Substitutions in a nanobody against a halobacterial output domain-containing protein

The target was a halobacterial output domain-containing protein: MSSAVDSAADRPTHHLHHDWSGEEWASDRIVQAIAEYENEHLEDLPPLSNSINPEAIDSAFESTDGSAGKAGCITFSYYGYTVLVQSTGQILIKKN

The starting nanobody, numbered sequentially along the chain, was: AVQLQASGGGFVQPGGSLRLSCAASGFTISSYSMGWFRQAPGKEREFVSSIRSVTLVTNYADSVKGRFTISRDNSKNTVYLQMNSLRAEDTATYYCAKVGGKGEGEPADYWGQGTQVTVSS

In silico complex, binder last:
């Protein structure tokens, strides 16, 4: 068996579950995750703001009056990944 | 021990500028959100600005937006606050802090000595 297999068909879809009420920002978790997938330091990655406003991700589904938040999803590209953020807190990250 | 040492304060006339520095020791700021707070005599400490560790998103109190800029230099383990267009109401002792979680305005995990900023004609 080859020591490594690297092709577009073999690239995994990474899954994160994000708790919107928790102590971390979804935008921060996405960048941290991609840094880990690439085995790179955070300072070596381009700013997320070059791709999407991080605050737009973090506030996209919030309700301002305590009612149920909005349903939906956001998708964007960052550092060669496609990222899908769902209002449920599921975040899918796949290298292009 | 964890320490945060703020410096760069002084006396300045209205409309002037100062740059504050906050040198951290005992921990590496690169993993944490950092912030600036201030306290005028007889008042509670109030939030001034914060900067996230990962996305570098900044946040500012309404009273300082457009005039103050927070930044960080992880290689020097230091956080800065550039203060422009200073006003008398900016007179306060300025403190830097490690900011936990999402809470701007929350008690800082660590405080150091503050640096005095006095704006008066």
């Amino acid at each position: 068996m080859s020591s490594a297999v690297d092709s577009a068909a073999d690239r995994p879809t990474h899954h994160l579950h994000h708790d919107w009420s928790g102590e971390e920002w979804a935008s921060d978790r996405i960048v941290q995750a991609i840094a880990e997938y690439e085995n790179e330091h955070l300072e070596d990655l381009p700013p997320l703001s070059n791709s999407i406003n991080p605050e737009a991700i973090d506030s996209a589904f919030e309700s301002t009056d305590g009612s149920a938040g909005k349903a939906g999803c956001i998708t964007f590209s960052y550092y060669g990944y496609t990222v899908l953020v769902q209002s449920t807190g599921q975040i899918l990250i796949k290298k292009n | 021990a964890v320490q945060l040492q703020a410096s760069g304060g002084g006396f300045v006339q209205p409309g002037g500028s100062l740059r504050l520095s906050c040198a951290a020791s005992g921990f590496t700021i690169s993993s944490y959100s950092m912030g600036w707070f201030r306290q005028a005599p007889g008042k509670e400490r109030e939030f001034v600005s914060s900067i996230r560790s990962v996305t570098l998103v900044t946040n500012y109190a309404d009273s300082v937006k457009g005039r103050f800029t927070i930044s960080r230099d992880n290689s020097k383990n230091t956080v800065y606050l550039q203060m422009n267009s200073l006003r008398a109401e900016d007179t306060a002792t300025y403190y830097c802090a490690k900011v936990g979680g999402k809470g701007e305005g929350e008690p800082a995990d660590y405080w150091g000595q503050g640096t005095q900023v006095t704006v008066s004609s």

All structures and binding changes described here were predicted, and none was measured.

The first candidate, T28L, G101A and K102N, made a predicted interaction that lost strength against the parent sequence (the best design so far, here the starting one). Binder K102, in CDR3, had hydrogen-bonded to the backbone of target W20 and rested against target E23, E24 and W25. G101 had only grazed target E23, and T28 had no stable contact. The variant could not be placed reliably, so the cause stayed open.

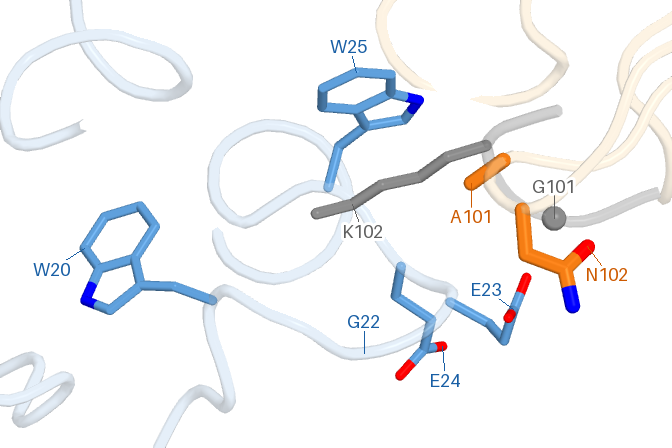
K102N and G101A on the parent's pose, with old side chains gray, new ones orange, and target W20 and G22 to W25 blue. Here and below, any dashes link polar atoms that lie close in one sampled model; the discussion ignores those that don't recur across predictions.

For R52N, T55I and V57I, all in CDR2, our model estimated greatly diminished binding. R52 had lain against target W25, hydrogen-bonded to target S27 and formed a salt bridge with target D58. T55 had hydrogen-bonded to target D28, and V57 had covered target P54 and E55. No dependable pose emerged, but asparagine lacks arginine's charge and isoleucine lacks threonine's hydroxyl, so lost polar contacts were a plausible cause.

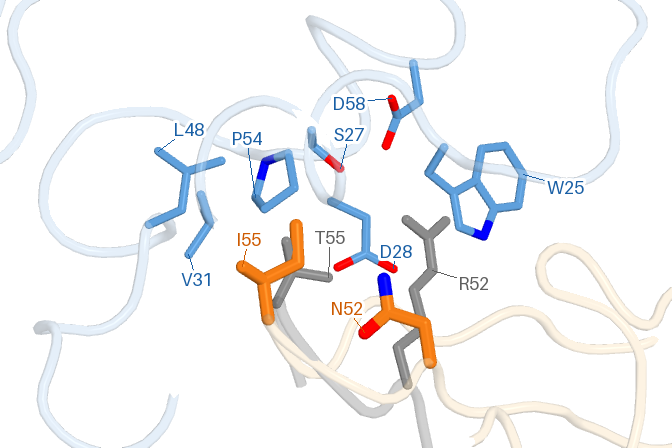
T55I and R52N beside target W25, S27, D28 and D58.

With S31N, T55S and A108S, the nanobody seemed in the prediction to bind far less strongly than the parent sequence. Only T55 had made steady contacts, sitting against target S27, D28 and P54. Serine keeps the hydroxyl but drops the methyl group, which may have mattered for that fit, although the pose was uncertain and T55S was not tested alone.

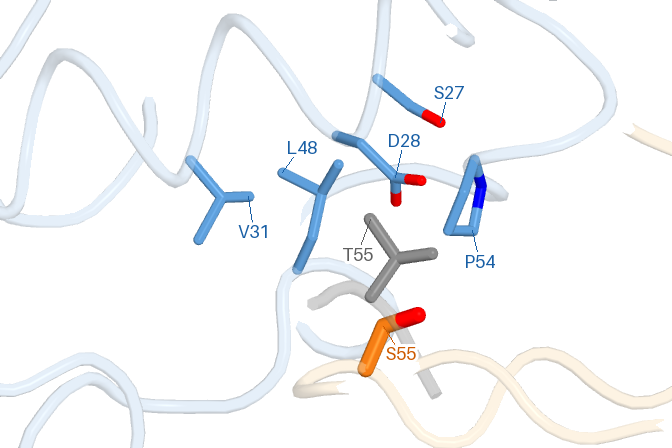
T55S on the parent's pose, near target S27, D28 and P54.

T28L, T55S and K102N together sent predicted binding sharply downward. This candidate altered both the CDR2 contact with target D28 and the CDR3 contact with the target's W20 to W25 loop. Without a trustworthy structure, the loss could not be divided among the substitutions.

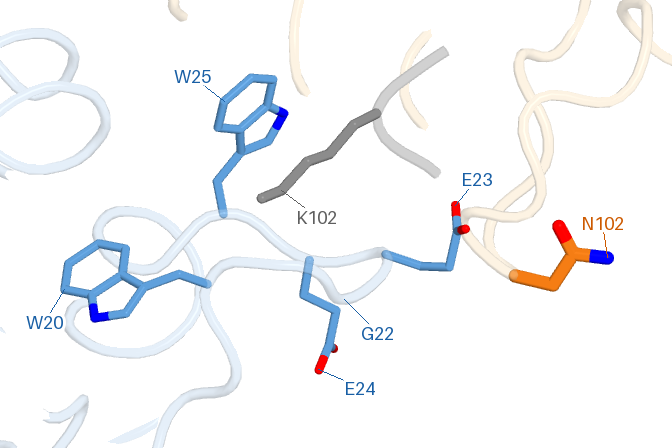
K102N on the parent's pose, near target W20 and G22 to W25.

The modelled interaction of the G101D variant was weaker than that of the parent sequence. Where glycine had barely reached the target, D101 made a backbone hydrogen bond to target W25, and binder K102 gained one to the backbone of target G22. However, the new carboxylate sat close to target D28, and repulsion between the two negative charges probably outweighed the added bonds.

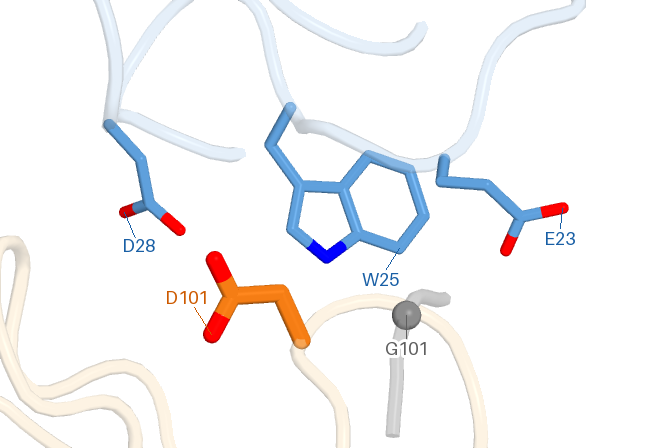
G101D with target E23, W25 and D28.

Our model estimated that G101A, K102N and G103S together boosted binding, and all three were carried forward. A101 nestled against target E23 and W25 and formed a backbone-to-backbone hydrogen bond with that glutamate. N102 gave up the lysine's packing on target E23 to W25 but hydrogen-bonded to the backbones of target W20, S21 and G22. S103 added a hydrogen bond to target E23 where glycine had made no lasting contact. Elsewhere, binder S33 met target W25 and binder R52 met target D28.

Short side chains appeared to suit this loop, perhaps by letting CDR3 approach its backbone. G101A and K102N had also been in the first candidate, so the difference lay in adding G103S, leaving out T28L, or both.

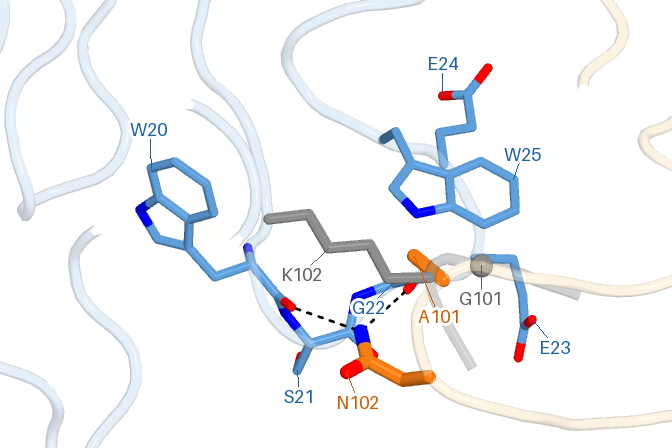
K102N and G101A along target W20 to W25, with the old binder overlaid on the new pose.

The S33R, N59D and N102S candidate appeared, as modelled, to bind much less strongly than the new parent sequence. Its placement was unreliable. Serine may have been too short to replace N102's bonds to the target loop, and arginine may have crowded target W25 where S33 had fitted. Binder N59 had no regular partner.

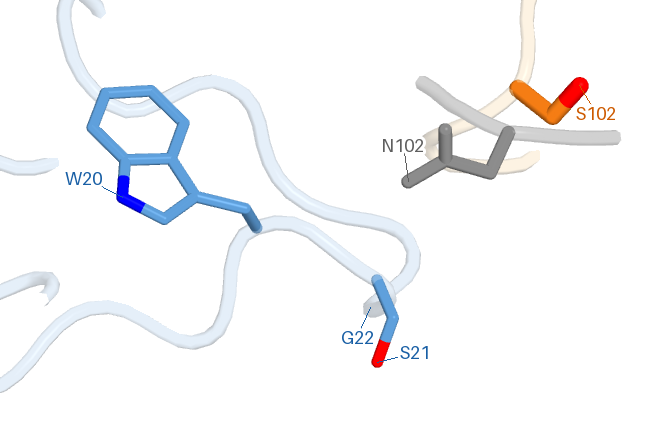
N102S on the parent's pose, near target W20, S21 and G22.

For A101Y alone, the direction of predicted binding was steeply downward. The alanine had been tucked against target E23 and W25. Although no convincing pose was found, a tyrosine ring probably could not fit there while preserving the backbone hydrogen bond to target E23.

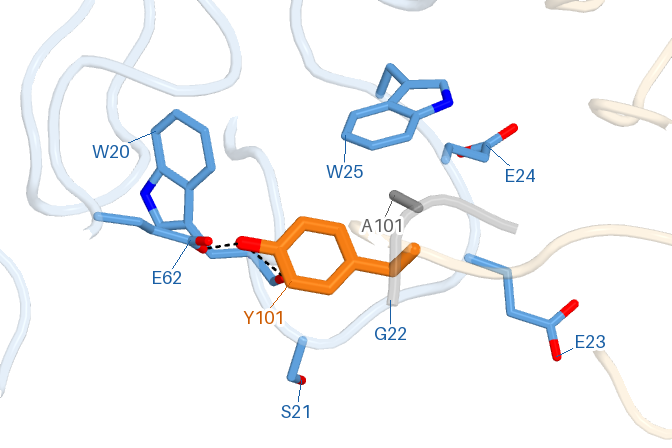
A101Y with target W20 to W25 and E62.

With T55S, A101G and N102K, the computed interaction lost much of the parent sequence's strength. This candidate restored the starting residues at binder positions 101 and 102, removing the methyl group and amide that had engaged the target loop. It also trimmed T55 beside target S27 and D28. Any of these could have contributed, and the new contacts were unresolved.

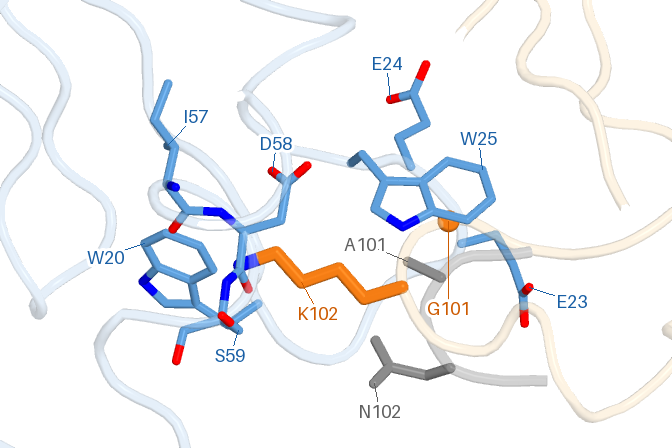
N102K and A101G on the parent's pose, near target W20 and E23 to W25.

V57L, N102R and S103D were estimated to diminish binding severely. They replaced two side chains that had hydrogen-bonded to the target loop and enlarged the one against target P54 and E55. An aspartate at binder position 103 might have repelled target E23, but there was no firm pose to check this against.

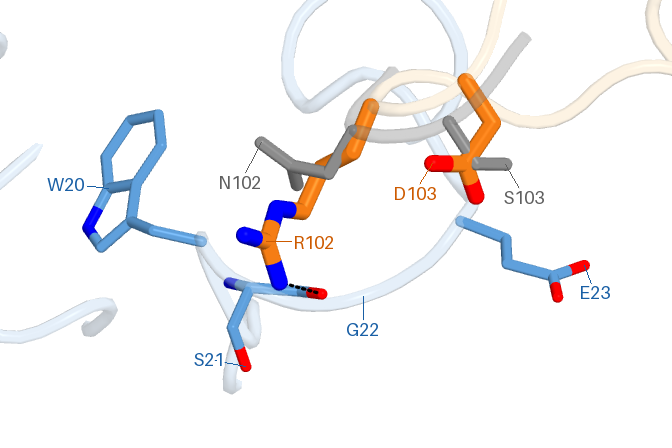
N102R and S103D beside target W20 to E23.

The candidate with V54N, G100T and N102Y seemed, by prediction, to hold the target far more weakly than the parent sequence. V54 had leaned on target D28, V31 and L42, a partly hydrophobic patch likely to suit valine better than asparagine. The other substitutions added bulk by the target loop, which G100 had skimmed and N102 had hydrogen-bonded. The structure was too uncertain to separate these effects.

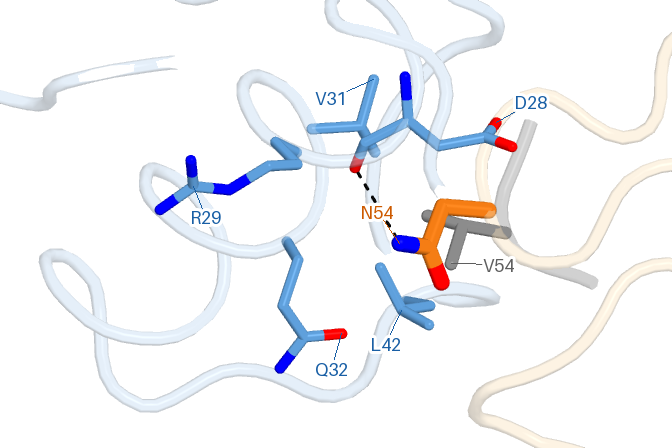
V54N with target D28, V31 and L42.

Under T55N, A101L and N102T, expected binding fell a long way. All three positions had hydrogen-bonded to the target, T55 at its D28 and the others along its loop. No credible pose came back, though crowding by leucine at position 101 would agree with the tyrosine result.

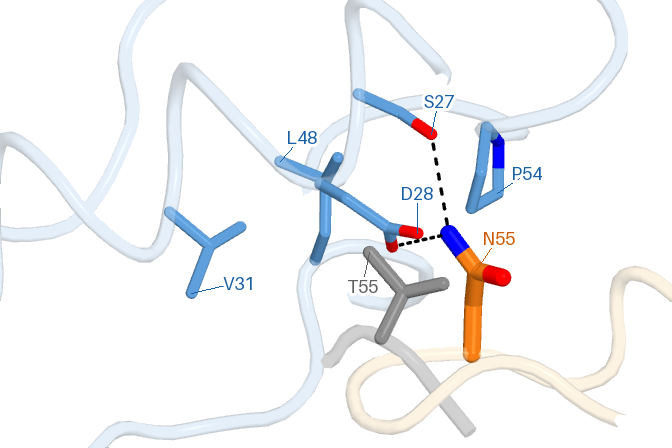
T55N with target S27, D28 and P54.

The predicted interaction of the Y32A variant gained strength over the parent sequence, and the substitution was kept. Neither tyrosine nor alanine at this CDR1 position touched the target consistently, so the contacts did not explain the gain.

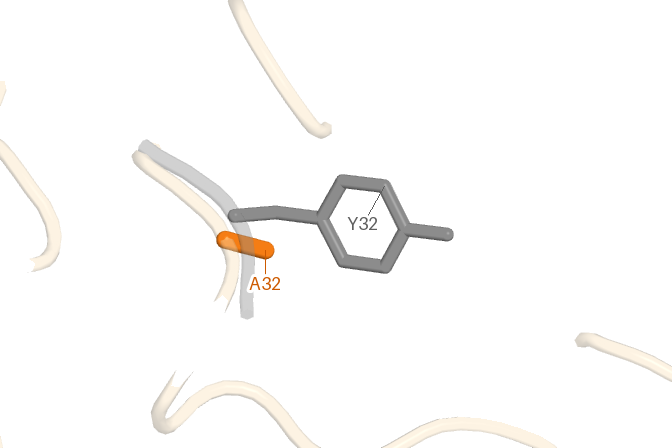
Y32A, with no target residue near enough to draw.

Our model estimated that G100Y, A101G and N102K cut binding heavily. Y100 only brushed target E23, and G101 lost the alanine's packing and backbone hydrogen bond. K102 bonded to the backbones of target W20, G22 and E23, but not S21. Binder T55 picked up target P54, while binder S33 lost target W25 and binder S103 lost its bond to target E23. The lysine's contacts apparently could not make up for a looser fit around it.

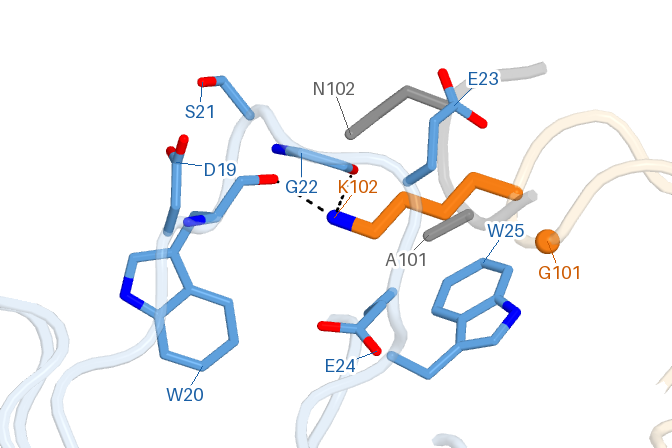
N102K and A101G along target D19 to W25.

With V54K, T55N and A101M, modelled binding looked far weaker than for the parent sequence. The variant had no well-defined pose. Possible causes included a charge beside hydrophobic target V31 and L42, the loss of threonine at target D28, and a long side chain where alanine had fitted against the target loop.

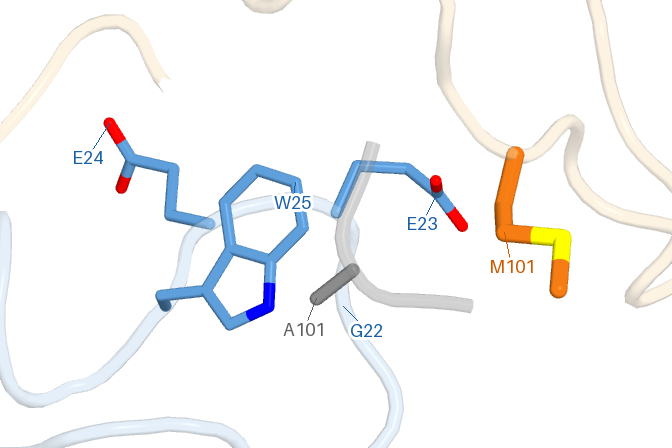
A101M on the parent's pose, near target G22 to W25.

T55I by itself moved predicted binding sharply downward. Isoleucine lay against target S27, V31 and P54, but threonine's backbone and side-chain hydrogen bonds to target D28 disappeared. Binder V57 also came away from target P54 and E55, and a new salt bridge from binder R52 to target D28 did not compensate. Since every candidate with serine or asparagine here also fared badly, the site probably needed threonine's shape as well as its hydroxyl.

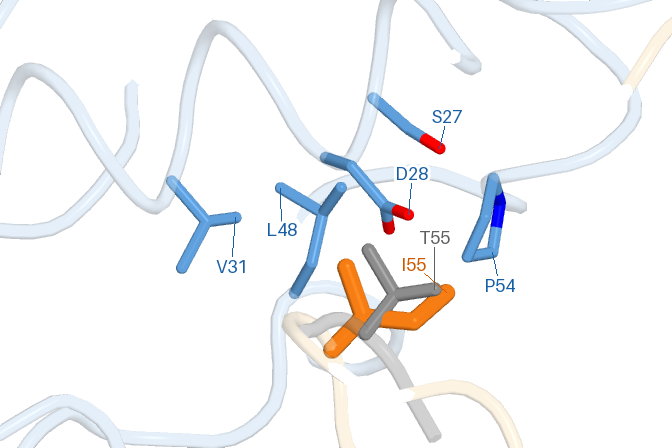
T55I with target S27, D28, V31 and P54.

The computed interaction of the S31D, G105Y and A108L candidate was stronger than that of the parent sequence, and all three were retained. None of these positions had steady target contact before or after, but binder E104 now rested on target W25. An indirect shift of CDR3 was one possible explanation, and no single substitution could be credited.

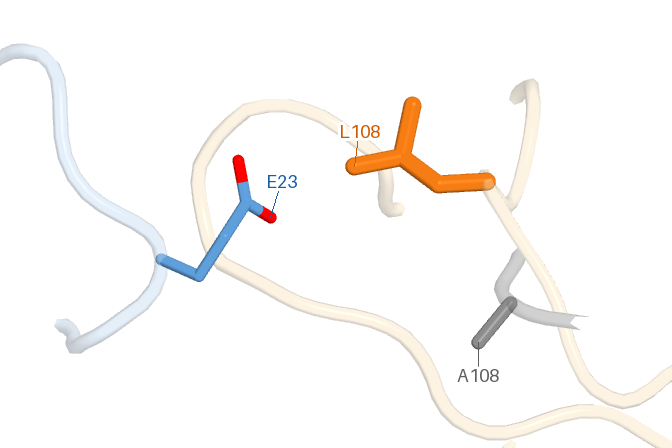
A108L with target E23.

That candidate was the best overall: AVQLQASGGGFVQPGGSLRLSCAASGFTISDASMGWFRQAPGKEREFVSSIRSVTLVTNYADSVKGRFTISRDNSKNTVYLQMNSLRAEDTATYYCAKVGANSEYEPLDYWGQGTQVTVSS

It carried S31D, Y32A, G101A, K102N, G103S, G105Y and A108L. It was predicted to bind far better than the starting nanobody, with moderate confidence in the modelled interface.

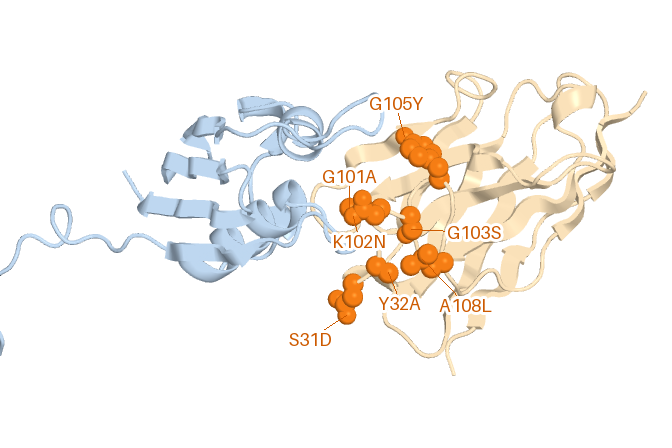
The whole complex, with the target pale blue, the binder pale orange, and side chains that differ from the start as orange spheres.

Against the target's helices, the predictions favored the original CDR2. That meant arginine at binder position 52 to reach target W25, S27, E55 and D58, and threonine at 55 to hydrogen-bond to target D28. It also meant compact hydrophobic valines at 54, against target V31 and L42, and at 57, against target P54 and E55. Of these, only position 55 was tested alone.

Along the target's W20 to W25 loop, they favored short, uncharged CDR3 side chains: alanine at 101 for close packing, asparagine at 102 for the target backbone, and serine at 103 for target E23, with binder S33 and E104 against target W25. They disfavored replacing T55, putting bulk or negative charge at 101, and combinations that removed N102. With that core in place, the remaining predicted gains came from CDR1 and CDR3 positions that made no steady contact with the target.